The target is a CMP/dCMP-type deaminase domain-containing protein from Viridiplantae.

Target sequence: MAWRLAVVGITFFLLAKQLALNFKKKRAESDEDEDVVDYNFLTVAAKEADMAMRKEEGGPFGAVIVRDGEIVAQAHNEVLKQKDPTAHAEIVAIQKACKKLGKIELSDCVIYSSCEPCPMSFAAMYLARLPRLVYGAQAEAAHDLGFDSSHIADAIRGTSQFQKTNCTVKRIVHPEVCKVFWKNRTKVRIY

Starting nanobody (VHH), numbered sequentially along the chain: QVQLQESGGGLVQAGGSLRLSCAASERTFRFLIMGWFRQGPGKEREFAAAIRWRDGSTYYADSVKGRFTISRDNDKNTVYLQMNSLKPDDTAVYYCAAGPVVRGETTFSPSQAQYWGQGTQVTVSS

A model of the two together, with the target as the first chain:
């Protein structure tokens, strides 16, 4: 009885150890494959960035949104084409993806940006519930070209130098605005 | 980085057959579409056939449907193009290409390709 239980225990331990080793190997291979896949999608974003410049549609920025390994949307900066200063590559990509999927959330997608997104574009990703961002160039590359957005948060709060002088911010307590929220408090679709 | 190497081109009589092969250097192609483009004398490069690696879906240009068959070998990271009933108009340099899959598209365009082979000449004599 006792020696049979010891043999079973040793056999089970060896099997568990082998399963753990196989699990570690499989995870390492999966991480390498993910890096190659991410690189390939960043290449698509880079080609979009180049296209923005060639077509004179906006700055050299591209973005790709992927779901289950397939491109849902790819876009580049269209600020000049659309006459819309918010038409950054990431914004255009999110809009295209949501329209194509018929959804307002992208919680099962990955976004690839050729360059580190600005605060506006990152906020759009947050609101879209994108769980994963991969980017290529750092924000400094965009700053060196003249696309500097590093002080936006401070500008809103009035803690930034000179850049705040171009936008005056004022709050008014307005009872009729509050009534809109109160009247509809049980009907609002949260997103 | 994926590298593609074609083989199997050559000279064949009209009505004959050839099989092209395209070997990929890495196994990280599970999200790729792979296929063949061709460029005849004085013509633009045109799509011939493609296969989505993940589900095996195949796509053909109208000019080759019924005559060409694209297939894959998962173990060898290789895509094959079986070309039957060859015509002089099939004479071209055949390029293997690979790139990401775009959801909802049934075609594979040159702009989607991230990786290209060097090309292999196929000549169909009359």
């Amino acid at each position: 009885m006792a020696w049979r239980l010891a043999v079973v225990g040793i056999t089970f331990f060896l099997l568990a150890k082998q399963l753990a080793l196989n699990f570690k190997k499989k995870r390492a291979e999966s991480d390498e494959d993910e890096d190659v896949v991410d690189y390939n999608f960043l290449t698509v974003a880079a080609k979009e960035a180049d296209m923005a410049m060639r077509k004179e549609e906006g700055g050299p920025f591209g973005a790709v949104i992927v779901r289950d390994g397939e491109i849902v949307a790819q876009a580049h900066n269209e600020v000049l084409k659309q006459k819309d200063p918010t038409a950054h590559a990431e914004i255009v990509a999110i809009q295209k993806a949501c329209k194509k999927l018929g959804k307002i959330e992208l919680s099962d997608c990955v976004i690839y940006s050729s360059c580190e997104p600005c605060p506006m574009s990152f906020a759009a990703m947050y609101l879209a519930r994108l769980p994963r961002l991969v980017y290529g160039a750092q924000a400094e590359a965009a700053h060196d070209l003249g696309f500097d957005s590093s002080h936006i948060a401070d500008a809103i709060r009035g803690t930034s130098q000179f850049q705040k002088t171009n936008c005056t911010v004022k709050r008014i307590v307005h009872p009729e605005v509050c009534k809109v929220f109160w009247k509809n408090r049980t009907k609002v679709r949260i997103y | 980085q994926v590298q593609l190497q074609e083989s199997g081109g050559g000279l064949v009589q009209a009505g004959g057959s050839l099989r092209l092969s395209c070997a990929a250097s890495e196994r990280t192609f599970r999200f790729l579409i792979m296929g063949w483009f061709r460029q005849g004398p004085g013509k633009e490069r045109e799509f011939a056939a493609a296969i989505r690696w993940r589900d095996g879906s195949t796509y053909y240009a109208d000019s080759v449907k019924g005559r060409f068959t694209i297939s894959r070998d998962n173990d060898k990271n290789t895509v094959y193009l079986q070309m039957n009933s060859l015509k002089p108009d099939d004479t071209a340099v055949y390029y293997c290409a690979a790139g990401p899959v775009v959801r909802g598209e049934t075609t594979f365009s040159p702009s989607q390709a991230q990786y290209w082979g060097q090309g292999t000449q196929v000549t169909v004599s009359s």

All structures and binding changes described here are computed predictions, not experimental observations.

## Candidate 1: F31N/R54I

F31N/R54I is predicted to impair binding relative to the starting design. It replaces an aromatic ring in CDR1 with a small amide, and a positive charge in CDR2 with a branched hydrocarbon. Neither design can be placed reliably on the target, so contacts offer no explanation. The starting design remains the running best.

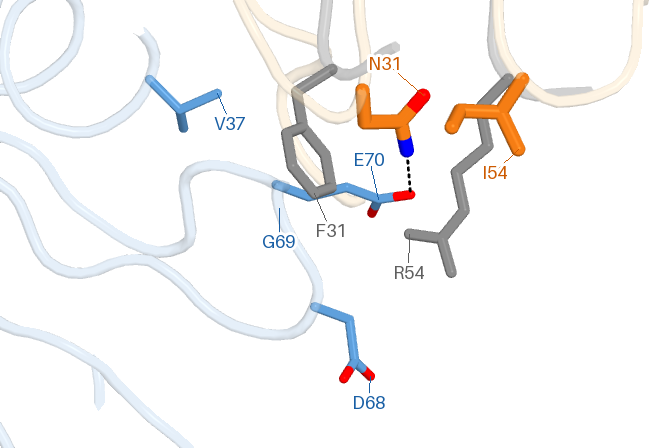
Binder substitutions F31N/R54I near target V37, D68, G69 and E70, with old side chains in gray, new ones in orange and target residues in blue. These views use one predicted model apiece and draw its polar contacts as dashes; the description keeps to bonds found in a majority of the models.

## Candidate 2: V102M/A113T

With V102M/A113T, predicted affinity is lower. Both substitutions enlarge CDR3 side chains, and threonine also adds a hydroxyl. The binding mode remains uncertain and the two effects cannot be separated. Neither substitution is kept.

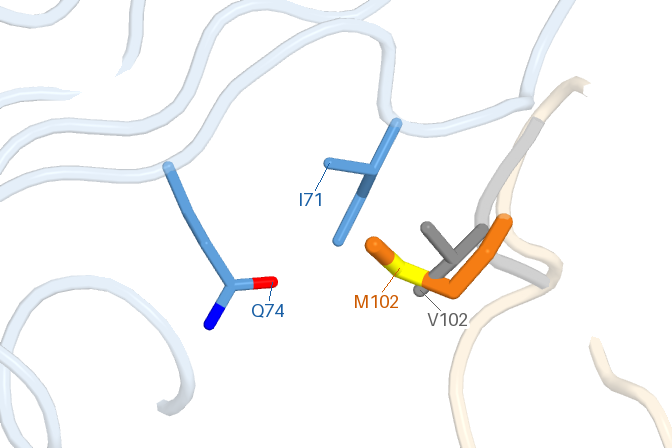
Binder substitution V102M with target I71 and Q74.

## Candidate 3: A113P/Y115F

A113P/Y115F is predicted to be deleterious. In CDR3, proline restricts the backbone and removes an amide hydrogen, while phenylalanine lacks the tyrosine hydroxyl. Either could cost a hydrogen bond, but there is no dependable model of the complex to show this. The pair is dropped.

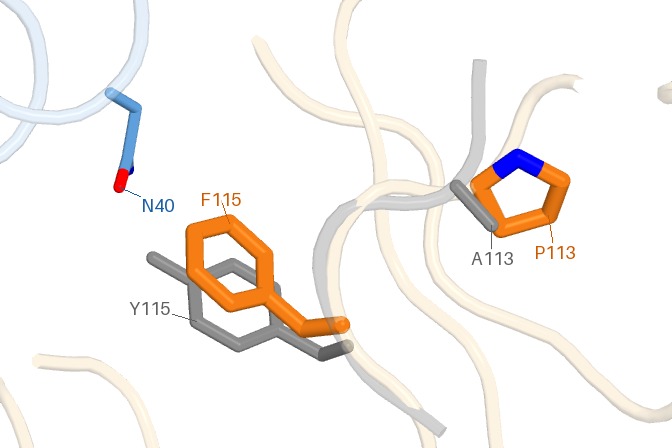
Binder substitutions A113P/Y115F with target N40.

## Candidate 4: R54K

R54K leaves predicted binding essentially unchanged. Lysine preserves the positive charge and much of the reach of arginine, which may be why CDR2 tolerates it, although the orientation on the target is still unresolved. The running best retains R54.

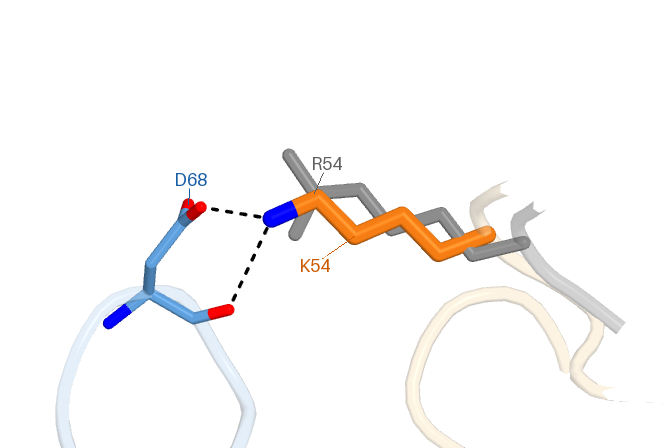
Binder substitution R54K with target D68.

## Candidate 5: R54N/Y115H

The R54N/Y115H candidate is predicted to bind worse, again without a trustworthy binding mode, and is discarded. Like candidate 1, it loses the charge at binder position 54 that R54K preserves. This suggests a preference for a cation there, but both losses come with a second substitution, here a smaller, more polar ring in CDR3.

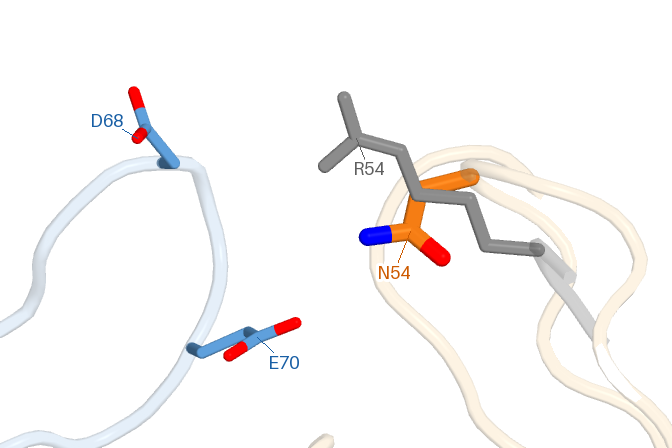
Binder substitution R54N with target D68 and E70.

## Candidate 6: L32Y

L32Y is predicted to improve binding. The complex can now be modelled with some confidence, and the new CDR1 tyrosine rests against N40 in a target helix. Its broad ring may help seat the loop, though the earlier leucine contacts are too uncertain for comparison. This candidate becomes the running best.

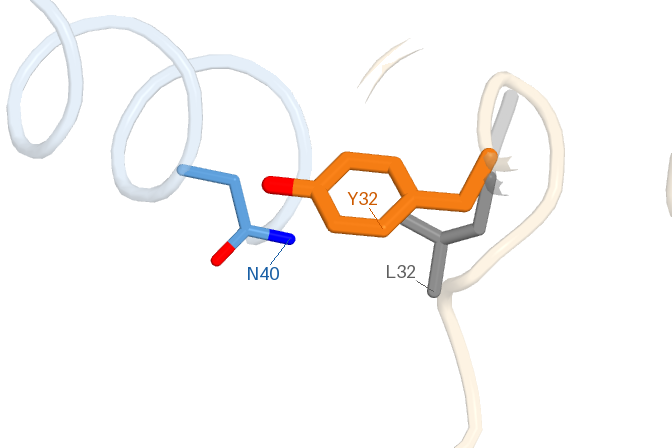
Binder substitution L32Y with target N40.

## Candidate 7: R103L/Q114L

For R103L/Q114L, predicted affinity is higher. In CDR3, binder R103 lies close to the like charge of target R67. Leucine removes that pairing and lies against target E70 and K100, while the backbone keeps its hydrogen bonds to target I71 and K100.

Farther along the loop, binder Q114 touches target T43 and hydrogen-bonds to the backbone of target N40. L114 gives up the bond for broader contact with N40, T43 and V44 on the same helix, and binder Y115 also comes to rest on N40. Relief of repulsion and better nonpolar packing are both plausible causes, and their shares are unknown. Both substitutions are carried forward.

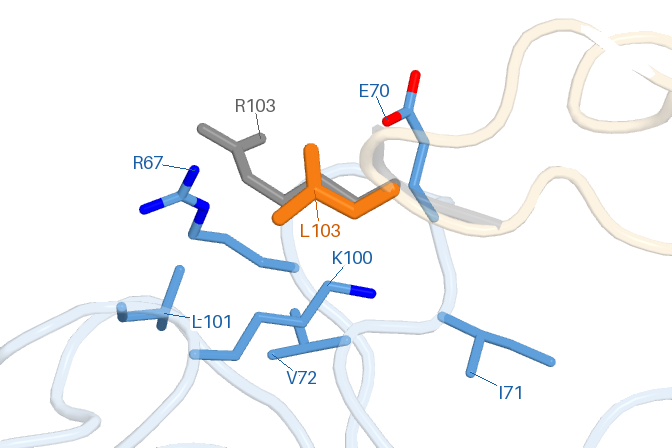
Binder substitution R103L with target R67, E70, I71, V72, K100 and L101.

## Candidate 8: F31Y

F31Y is predicted to be neutral. Either CDR1 ring contacts target V37 and G69; tyrosine also reaches target D68, and binder L114 picks up target K47. These additions bring no clear advantage, suggesting that the shared ring matters more than the hydroxyl. Candidate 7 remains the running best.

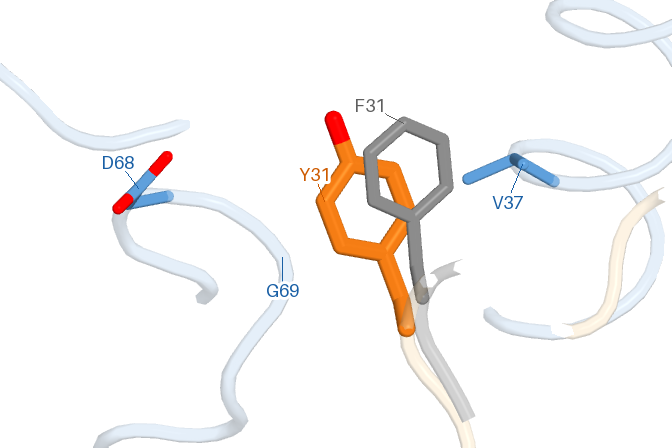
Binder substitution F31Y with target V37, D68 and G69.

## Candidate 9: R27N

Predicted binding is about the same with R27N. The CDR1 arginine only grazes target E29 and D33, so it probably gains little from their negative charge. Asparagine makes no persistent contact, while neighbouring binder T28 now meets D33. The substitution is not adopted.

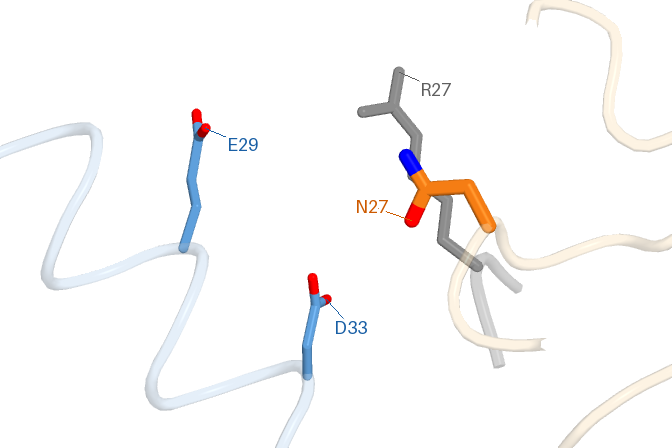
Binder substitution R27N with target E29 and D33.

## Candidate 10: L114V

L114V has no appreciable effect on predicted affinity. Whereas leucine spans target N40, T43 and V44, the shorter valine reaches only T43. Other contacts may compensate: binder P100 meets V44, and binder Y32 hydrogen-bonds to the N40 backbone. The running best keeps L114.

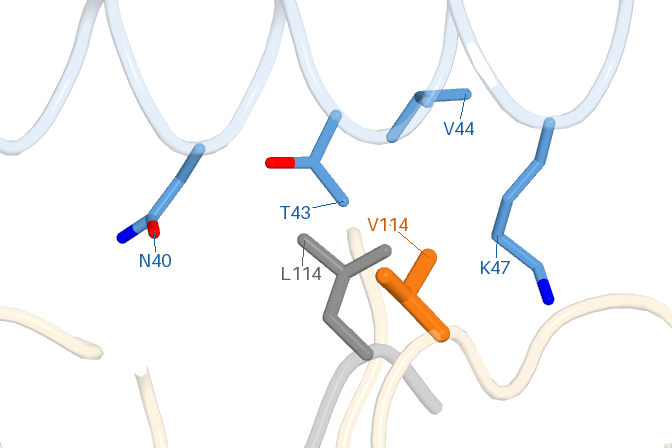
Binder substitution L114V with target N40, T43, V44 and K47.

## Candidate 11: T28D

The T28D candidate is predicted to bind about as well as the running best. In CDR1, threonine touches target V36, whereas aspartate lies against target D33. Two nearby carboxylates would ordinarily repel, and solvent exposure may soften that cost. T28 is retained.

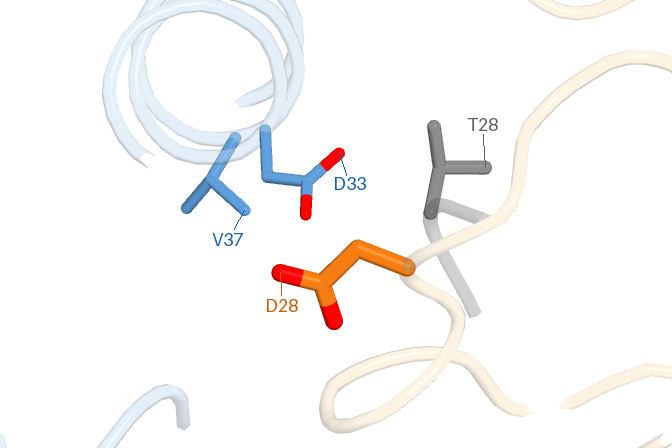
Binder substitution T28D with target D33 and V37, the old binder being superimposed on the new pose.

## Candidate 12: R27N/L114E

R27N/L114E is predicted to impair binding. N27 again loses the marginal contacts of arginine with target E29 and D33. Binder E114 keeps contact with target V44 and forms a salt bridge with target K47, but leaves N40 and T43, and the hydrogen bond from the binder A113 backbone to K47 disappears.

Since R27N alone is neutral in this background, L114E is the likelier cause. The salt bridge may not repay the lost contacts and the cost of partly desolvating a carboxylate. Neither substitution is kept.

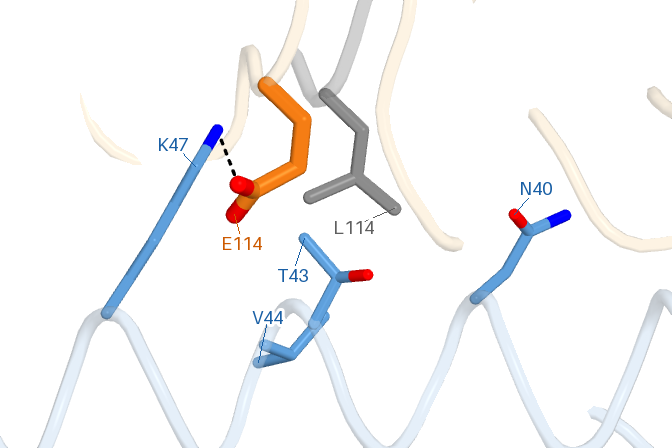
Binder substitution L114E with target N40, T43, V44 and K47.

## Candidate 13: Y32L

Y32L, which restores the original CDR1 residue, is predicted to be beneficial. Leucine only brushes target N40, where tyrosine makes fuller contact. Elsewhere, the binder S111 backbone gains a hydrogen bond to target K47, and binder R52 loses its salt bridge with target E70.

These contacts do not clearly explain the result. Because the opposite substitution is favored in candidate 6, the preference at position 32 appears to depend on the two CDR3 leucines introduced since. The reversion is carried forward.

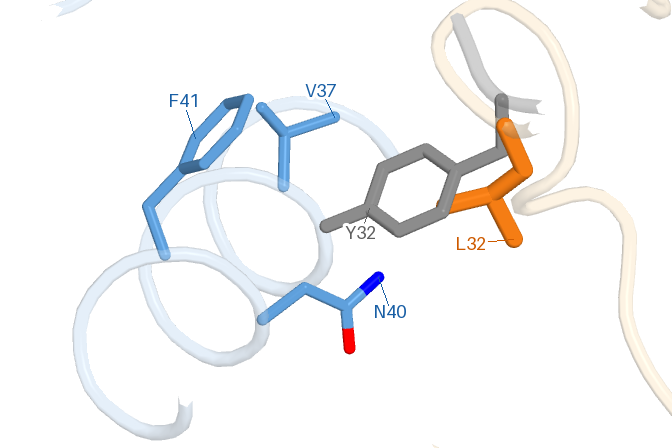
Binder substitution Y32L with target V37, N40 and F41.

## Candidate 14: F31Y/G99L

Predicted binding is improved by F31Y/G99L. Binder Y31 keeps the phenylalanine's contacts with target V37 and G69 but not D68. Position 99 in CDR3 has no lasting target contact as either glycine or leucine. Binder R52 regains its salt bridge with target E70, while binder L114 loses contact with target V44.

Replacing a flexible glycine could stabilize CDR3 from within. However, G99L is not tested alone, and the neutral F31Y result comes from a background containing Y32, so neither substitution can be credited separately. The pair enters the running best.

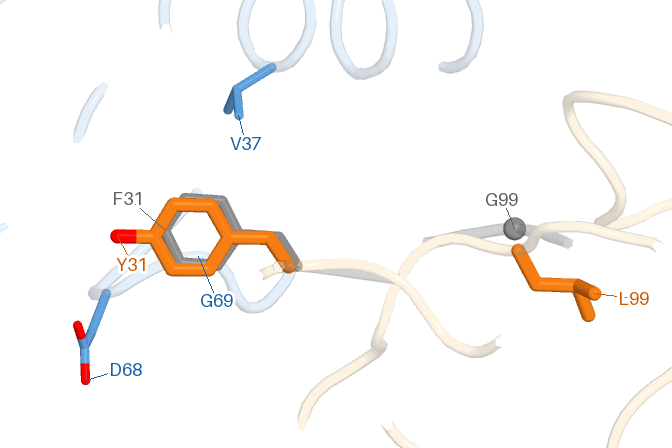
Binder substitutions F31Y/G99L with target V37, D68 and G69.

## Candidate 15: L32Y/V101R

L32Y/V101R is predicted to bind worse. Binder Y32 turns a glancing contact with target N40 into packing and a hydrogen bond. In CDR3, R101 keeps the valine's contact with target E70 and backbone pairing with target I71, and adds contact with G69 and hydrogen bonds to the D68 and G69 backbone. Binder R27 also engages target E29 and forms a salt bridge with target D33.

Against these gains, binder Y31 loses G69 and binder R54 loses its hydrogen bond to the D68 backbone. R101 may be displacing them from this target loop, but Y32 is also the less favored residue in candidate 13, so either substitution could be responsible. Both are discarded.

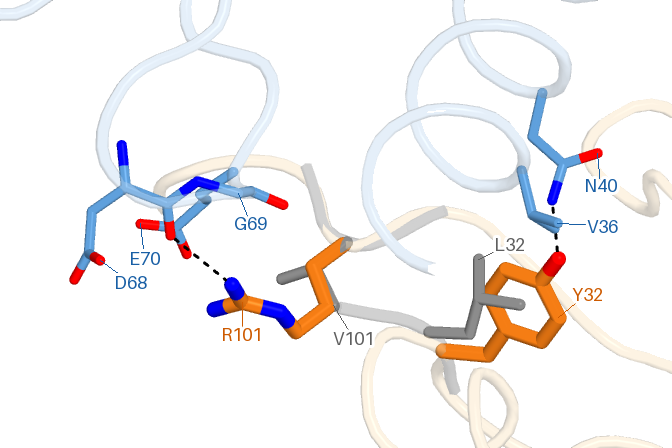
Binder substitutions L32Y/V101R with target V36, N40, D68, G69 and E70.

## Final design and target preferences

The overall best is candidate 14, which differs from the start by F31Y/G99L/R103L/Q114L. It is predicted to bind far better than the starting design, and its modelled interface is of moderate confidence.

Final sequence: QVQLQESGGGLVQAGGSLRLSCAASERTFRYLIMGWFRQGPGKEREFAAAIRWRDGSTYYADSVKGRFTISRDNDKNTVYLQMNSLKPDDTAVYYCAALPVVLGETTFSPSQALYWGQGTQVTVSS

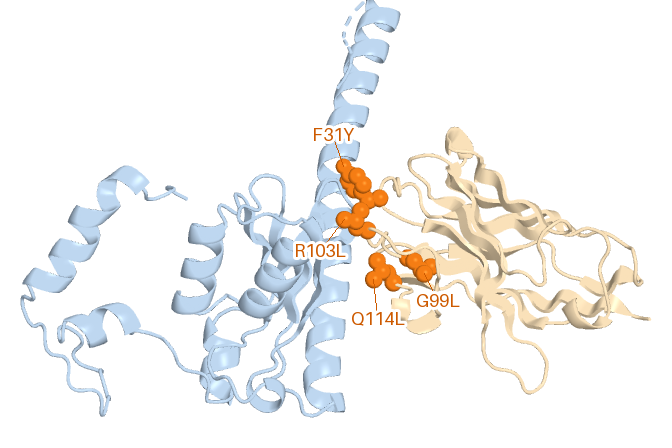
The whole final complex, with the target in pale blue, the binder in pale orange and side chains that differ from the start as orange spheres.

The predictions favor a binder that grips a target strand and a nearby helix with CDR3. Along the strand, nonpolar binder residues P100, V101, V102 and L103 cover target E70, I71 and V72. The backbones of V101 and L103 pair with I71, and L103 also contacts and hydrogen-bonds to target K100. On the helix, binder L114 lies against target N40 and T43, with valine a tolerated alternative. Binder Y115 packs against and hydrogen-bonds to N40, and the backbones of binder S111 and A113 hydrogen-bond to target K47.

Around this core, the models favor an aromatic ring at binder position 31 against target V37 and G69. They also favor cations in CDR2, where R52 pairs with target E70 and R54 with target D68; lysine at 54 is neutral in the starting background. With the CDR3 leucines present, leucine is preferred to tyrosine at binder position 32. L99 may support the loop indirectly, while positions 27 and 28 tolerate the substitutions tried.

The predictions argue against a positive charge at binder position 103 near target R67, a carboxylate at 114, loss of the cation at 54, and crowding of the target D68–G69 loop from position 101, although each inference rests on paired substitutions. Added salt bridges and hydrogen bonds do not ensure higher predicted affinity when existing contacts are lost in exchange.